# Mutating a nanobody against a bacterial HEPN domain-containing protein

Target sequence: MKTNLDLAHLLIRKAESDLAAVHRTITSEGPYDTGLFHCQQAVEKYLKALLAVHNINYPKIHDVTVLAELGEPFCPALSSLSFSLAEFNPFAVTIRYDDLDLDHEHSLPLLQEMLEKADQVRTIILNVLPEEIRPLTYK

Starting nanobody, numbered sequentially like the target: DVQLQASGGGSVQAGGSLRLSCVASQNDIEDFVLGWYRQVPGSQRERVALIYDDVPTYAGSVEGRFTISRDNAKNSIYLQMNNLKPEDSAVYYCRAADDDDYWGQGTQVTVSS

Predicted complex (target, then binder):
């Protein structure tokens, strides 16, 4: 399990699991800060999978804007998003226990907005990945 | 904390070349995403080149003319700039990024017609 393609496939499966967690969070009506964290985690993992497919040892960082800058040559659509990937960075830190105002003040609309944006990133990245590592549900 | 010291700027005629250098105060720059950015007064900083794991990427406006490189033993990042144009005139900043950002103080490049 040490090929670049195997690593990318693992990252894609983990990103899909993160998005599944967001959907469950919406259905269970919270906690929405956990859902936001999973949105960021999914985007981070899709970007890292893009780098891994191209034999780049991806940096061990959470800043998705830096990851996207590195990935742009392989996925030019990243520069055409109608929103900034920096919007995900605030959710990169584990905030499950240290921001009660975030739990109280965040609403379902914010989580739905960030999920929609994460799905856009998912779509443009999966479109440039080899078919063999795309999620089966993508077909 | 990482401190970055940029140098190598100057004045050159169009078509000329310059080599920028940036020295990091800390070892282990190999773990950072390293880059060069430039800024014209009144504008936002623009990405010029990035390098991670010896894989460079470039802005379209400089591709084929500029080369980013690094020397881990000297804790240094370089930007070789060839076939310079007046629109390349700017203050150039080196960057080292992980989850934190570190920036050099900048070095002025001026390209005259």
């Amino acid at each position: 399990m040490k090929t670049n393609l195997d690593l990318a496939h693992l990252l894609i499966r983990k990103a899909e699991s993160d998005l599944a967690a967001v959907h469950r969070t919406i259905t269970s009506e919270g906690p929405y800060d956990t859902g936001l964290f999973h949105c960021q985690q999914a985007v981070e993992k899709y970007l890292k999978a893009l780098l891994a497919v191209h034999n780049i040892n991806y940096p061990k960082i959470h800043d998705v804007t830096v990851l996207a800058e590195l990935g742009e040559p392989f996925c030019p659509a990243l520069s055409s998003l109608s929103f900034s990937l920096a919007e995900f960075n605030p959710f990169a830190v584990t905030i499950r226990y240290d921001d009660l105002d975030l739990d109280h003040e965040h609403s379902l609309p914010l989580l739905q907005e960030m999920l929609e944006k994460a799905d856009q990133v998912r779509t443009i990245i999966l479109n440039v990945l080899p078919e063999e590592i795309r999620p089966l549900t993508y077909k | 904390d990482v401190q970055l010291q940029a140098s190598g700027g100057g004045s050159v005629q169009a078509g000329g070349s310059l080599r920028l250098s940036c020295v990091a105060s800390q070892n282990d720059i190999e773990d950072f995403v390293l880059g060069w950015y430039r800024q014209v007064p009144g504008s936002q900083r623009e990405r010029v080149a990035l390098i991670y794991d010896d894989v460079p990427t470039y802005a379209g406006s400089v591709e084929g003319r500029f080369t980013i490189s690094r020397d881990n033993a000297k804790n240094s990042i370089y930007l070789q700039m060839n076939n310079l144009k007046p629109e390349d005139s700017a203050v150039y900043y080196c960057r080292a990024a992980d989850d934190d950002d570190y920036w050099g103080q900048g070095t002025q490049v001026t390209v005259s017609s």

All structures and binding effects here are predicted by computation, not measured.

## Step 1: L50M

The binder's L50, in CDR2, rests against the target's helical E69 and L70. What is the expected effect of L50M on binding?

Result: Little or none is expected, and the parent, the best design so far, stays. Methionine keeps the same contacts, probably because it is similarly sized and hydrophobic.

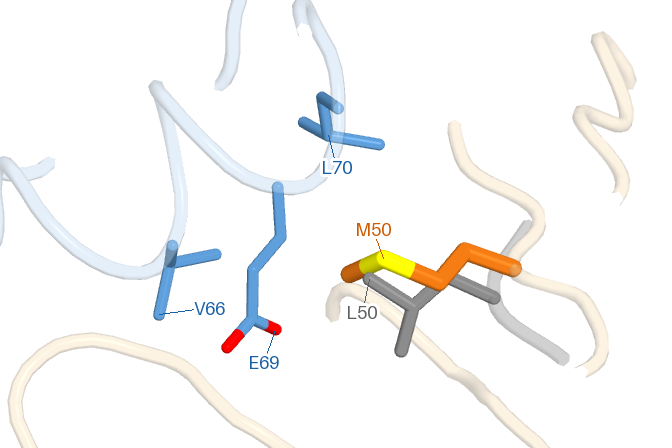
L50M beside target V66, E69 and L70, with the old side chain gray, the new one orange and target residues blue. Each close-up shows one of several predicted models, with close polar atoms joined by dashes; the text follows the consensus of the predictions, so the two can differ.

## Step 2: V33L

The binder's V33, in CDR1, nestles against target P59, V66 and L70. How is V33L likely to compare with the parent?

Result: Binding is likely much impaired, and the mutation is dropped. The complex cannot be modelled reliably. This hydrophobic patch may lack room for a longer side chain.

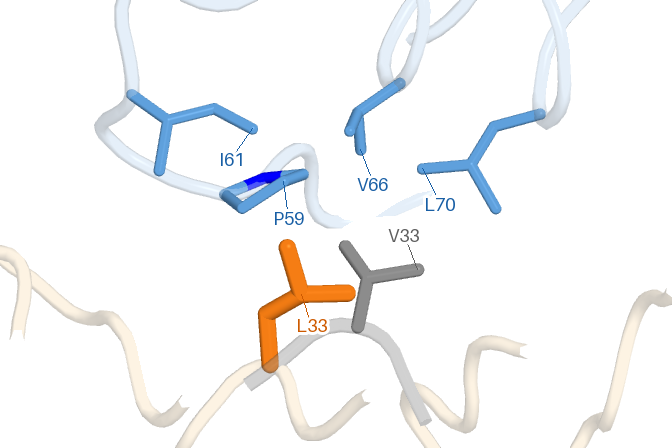
V33L with target P59, I61, V66 and L70.

## Step 3: D53S

In CDR2, the binder's D53 lies against the target's loop residue N57 and hydrogen-bonds to it. Is D53S neutral for binding?

Result: Yes, it is predicted to be neutral, and the parent stays. Serine only grazes N57, suggesting that the hydrogen bond contributes little.

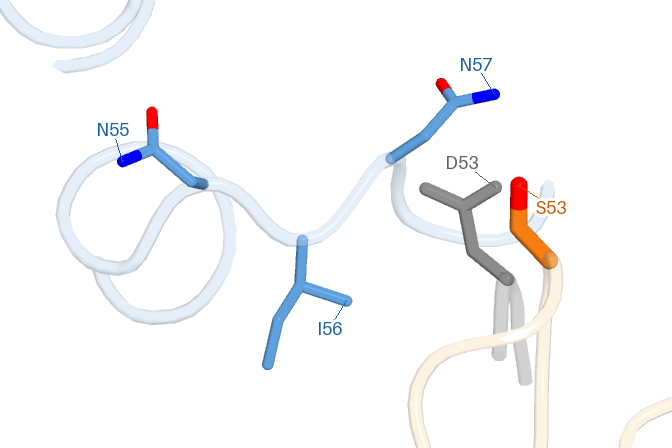
D53S near target N55, I56 and N57.

## Step 4: D53E

Glutamate keeps the charge of binder D53, the partner of target N57, but reaches farther. What does D53E do to the interaction?

Result: It loosens the predicted interaction and is dropped. No dependable binding geometry emerges, so contacts cannot explain the loss.

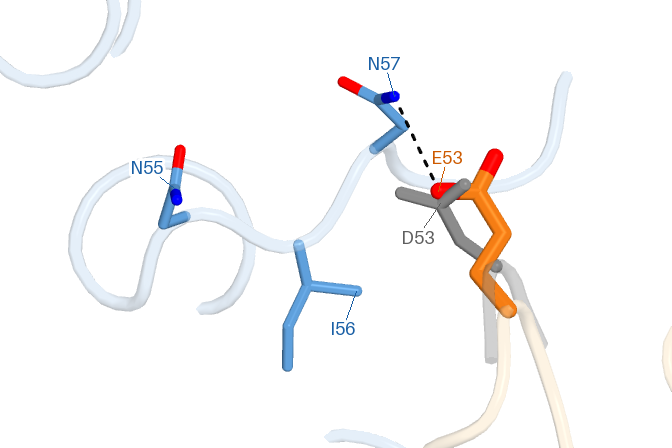
D53E near target N55, I56 and N57.

## Step 5: Y52F, D53L and D98R

The binder's Y52, in CDR2, lies along target N57, Y58 and P59, while D53 bonds to N57. D98, in CDR3, brushes target I61 and D63. Do these mutations make the binder stickier?

Result: No, it is predicted to be less sticky, and the parent stays. Its placement is uncertain. The lost hydroxyl, the new hydrophobic group or the charge reversal could each be responsible.

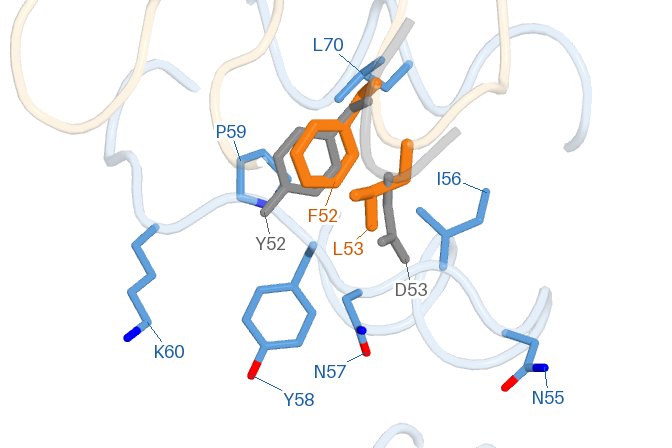
Y52F and D53L with target N55 through K60 and L70.

## Step 6: D99I

The binder's D99, in CDR3, sits against target I61 and hydrogen-bonds to the backbone of H62 and D63. Is D99I likely to harm binding?

Result: Yes, likely very harmful, so it is dropped. No reliable complex emerges. Isoleucine's side chain cannot make those hydrogen bonds, a plausible cause.

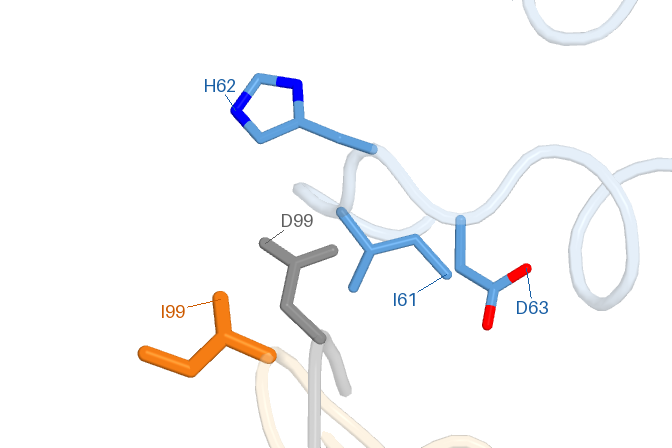
D99I laid onto the parent's pose, with target I61, H62 and D63.

## Step 7: D99S

Serine offers a small hydroxyl where binder D99 meets the backbone of target H62 and D63. What effect is expected from D99S?

Result: It is expected to diminish binding and is dropped. The geometry is uncertain, but polarity alone apparently cannot replace aspartate's reach and charge in this parent.

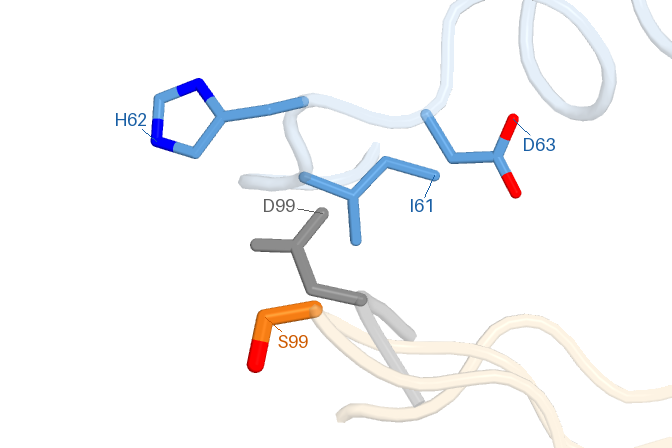
D99S with target I61, H62 and D63.

## Step 8: D28P, D53E and D99E

The binder's D28, in CDR1, has no lasting target contact. D53 bonds to target N57, and D99 to the H62 and D63 backbone. How is this trio likely to compare with the parent?

Result: Binding is likely impaired, and the parent stays. No trustworthy pose emerges. D53E alone already hurts this parent, so the other mutations cannot be judged.

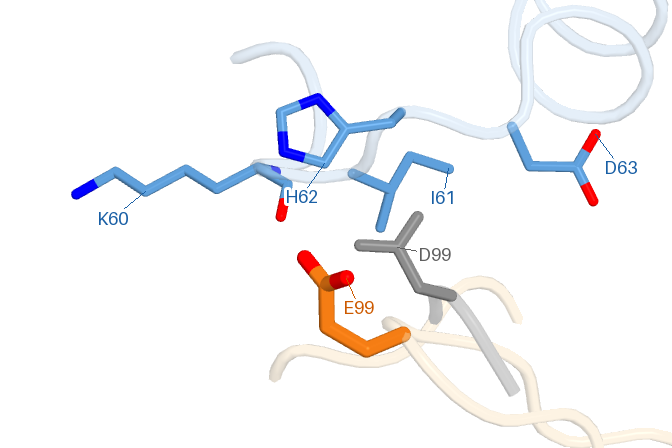
D99E laid onto the parent's pose, with target K60 through D63.

## Step 9: V55H

The binder's V55, in CDR2, only skims the target's loop residue I56. Is V55H neutral for binding?

Result: No, it is predicted to be beneficial, and this design becomes the parent. Histidine lightly touches target N55 and I56. Its larger, polar ring may suit this partly polar loop, though such faint contacts explain little.

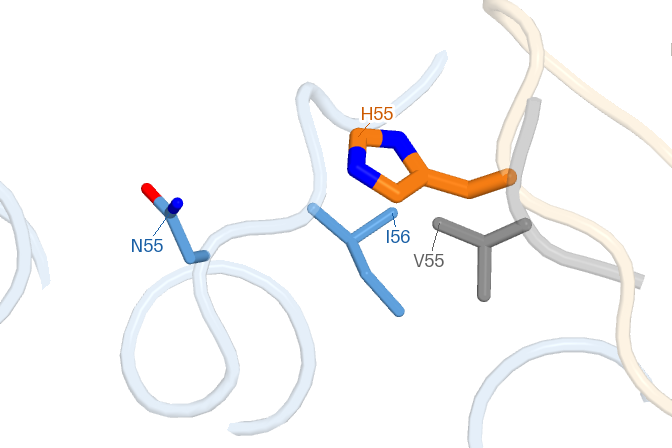
V55H beside target N55 and I56.

## Step 10: V33L

With H55 in place, binder V33 still meets target P59, V66 and L70. What does V33L do to the interaction in this parent?

Result: It greatly loosens the predicted interaction and is dropped. Again the binder cannot be placed reliably, reinforcing the idea of a tight fit around valine.

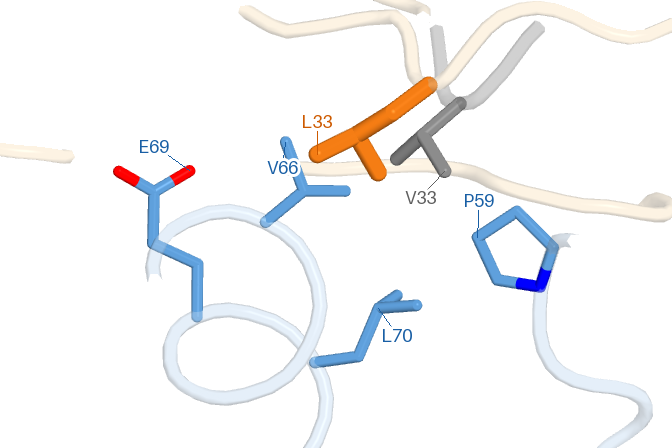
V33L with target P59, V66, E69 and L70.

## Step 11: V33Y, A97L and D99E

Binder V33 contacts target P59, V66 and L70, while A97, in CDR3, just reaches V66. D99 bonds to the H62 and D63 backbone. Do these larger side chains make the binder stickier?

Result: No, it is predicted to be far less sticky, and the parent stays. The pose is unresolved. Since even leucine is poorly tolerated at binder position 33, tyrosine is the main suspect, though it is not isolated.

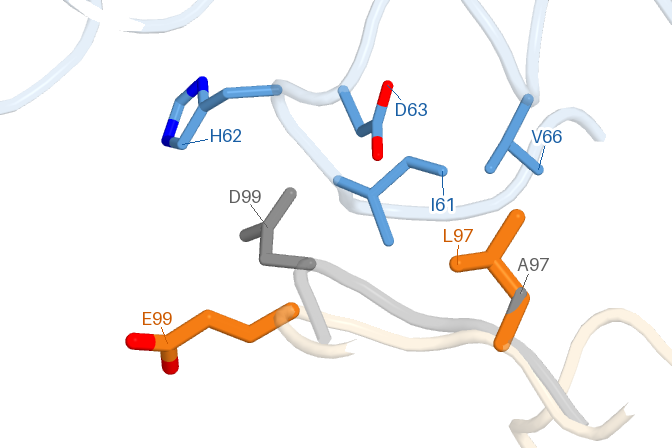
D99E and A97L laid onto the parent's pose, with target I61, H62, D63 and V66.

## Step 12: V33G, L50G and D99L

Binder V33 and L50 flank target L70, and D99 bonds to the H62 and D63 backbone. Is this combination likely to harm binding?

Result: Yes, likely very harmful, so it is dropped. No convincing complex emerges. The glycines remove hydrophobic surface and leucine removes a hydrogen-bond acceptor, and any of these losses could matter.

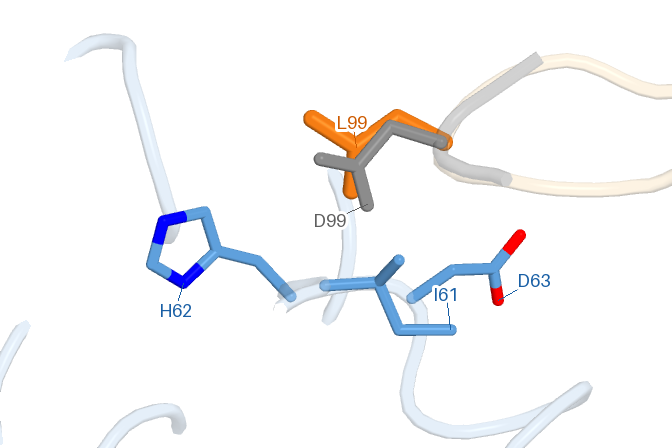
D99L laid onto the parent's pose, with target I61, H62 and D63.

## Step 13: T57V

The binder's T57, in CDR2, leans on the target's helical P73. What is the expected effect of T57V?

Result: It is expected to enhance binding and joins H55 in the new parent. Valine contacts target L70 as well as P73. Exchanging a hydroxyl for a methyl preserves the shape and probably suits these nonpolar neighbours better.

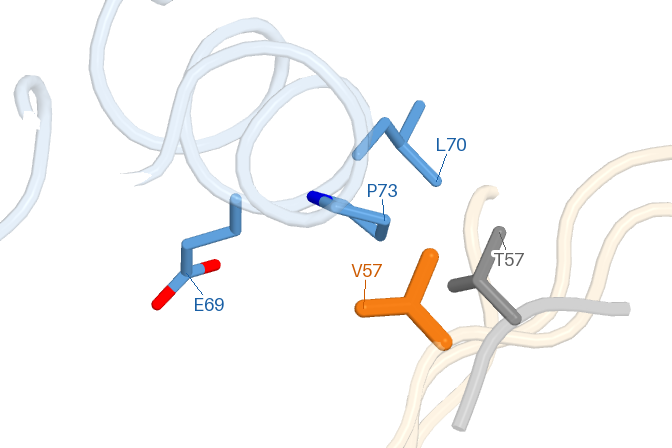
T57V with target E69, L70 and P73.

## Step 14: D53E, D54E and D99E

Binder D53 now only grazes target N57, and D54 has no stable contact. D99 still touches target I61 and bonds to the H62 and D63 backbone. How is lengthening all three likely to affect binding?

Result: Binding is likely impaired, and the parent stays. E53 lies against N57 and hydrogen-bonds to it, while E54 remains unengaged. E99 merely brushes target K60 and I61. Binder R95 gains a salt bridge to target D63, which perhaps fails to offset the lost backbone bonds.

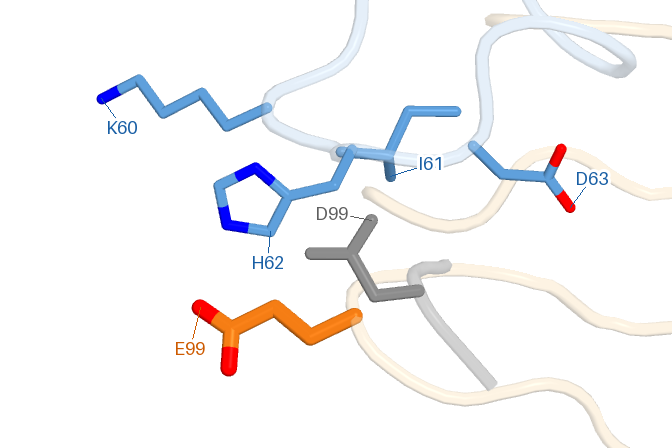
D99E with target K60 through D63.

## Step 15: D53E

Binder D53 makes only faint contact with target N57 in this parent. Is D53E alone neutral here?

Result: Yes, it is predicted to be neutral, and the parent stays. E53 hydrogen-bonds to N57 without evident benefit. The contrast with step 4 suggests that its effect depends on the surrounding residues.

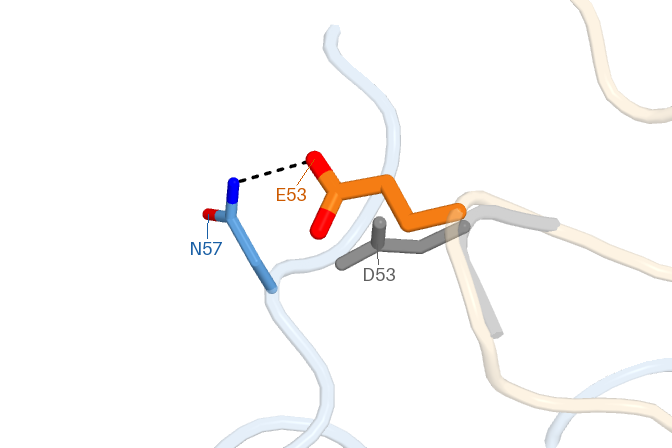
D53E beside target N57.

## Step 16: D53E, A97L and D99E

Binder D53 grazes target N57, and A97 grazes V66. D99 touches target I61 and bonds to the H62 and D63 backbone. What do these mutations do to the interaction?

Result: They tighten the predicted interaction, and all three enter the new parent. E53 bonds to N57, L97 settles against I61 and V66, and E99 only skims target K60.

The wider interface shifts too. Binder R95 moves its salt bridge from target E69 to D63. In the framework, R47 gains a salt bridge to E69 while Y37 loses its hydrogen bond there. Binder H55 now rests on target L70.

Leucine's added hydrophobic contact plausibly outweighs the lost backbone bonds. However, this design differs from that of step 14 at both positions 54 and 97, so A97L cannot take sole credit.

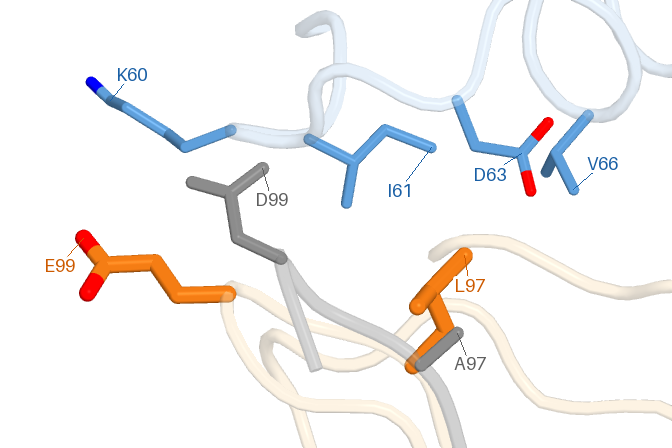
D99E and A97L with target K60, I61, D63 and V66, the old binder laid onto the new pose.

## Step 17: E53Q

Binder E53 hydrogen-bonds to target N57, and glutamine is its uncharged counterpart. Does E53Q make the binder stickier?

Result: No, it is predicted to be about equally sticky, and the parent stays. Q53 only brushes N57, again suggesting that this bond is dispensable.

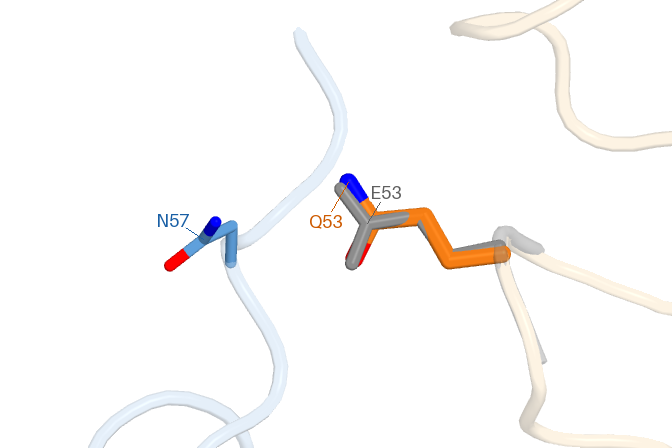
E53Q beside target N57.

## What this target wants

The best design comes from step 16 and carries D53E, V55H, T57V, A97L and D99E. Its predicted binding is far better than that of the start, with moderate confidence in the modelled interface.

Final sequence: DVQLQASGGGSVQAGGSLRLSCVASQNDIEDFVLGWYRQVPGSQRERVALIYEDHPVYAGSVEGRFTISRDNAKNSIYLQMNNLKPEDSAVYYCRALDEDDYWGQGTQVTVSS

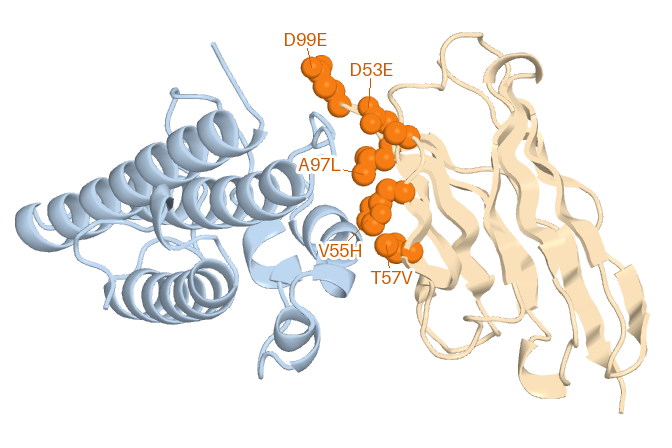
The final complex, with the target pale blue, the binder pale orange and side chains differing from the start as orange spheres.

The predictions favor well-fitted hydrophobic side chains over target P59, I61, V66, L70 and P73. On the binder, that means valine at 33 and 57, leucine or methionine at 50 and, less certainly, leucine at 97. Binder Y52 lines the target's N57 to P59 loop and reaches L70. Histidine is favored at binder position 55, where it finally contacts target I56, L70 and F74 and hydrogen-bonds to the L70 backbone.

Binder R47 and R95 pair with the target's acidic E69 and D63, although neither arginine is tested by mutation. Binder position 53 accepts several polar residues, depending on the parent.

The predictions argue against enlarging binder V33, and against replacing D99 with isoleucine or serine while it holds the target's backbone. Glutamate at 99 accompanies a gain only in the rearranged interface that includes L97.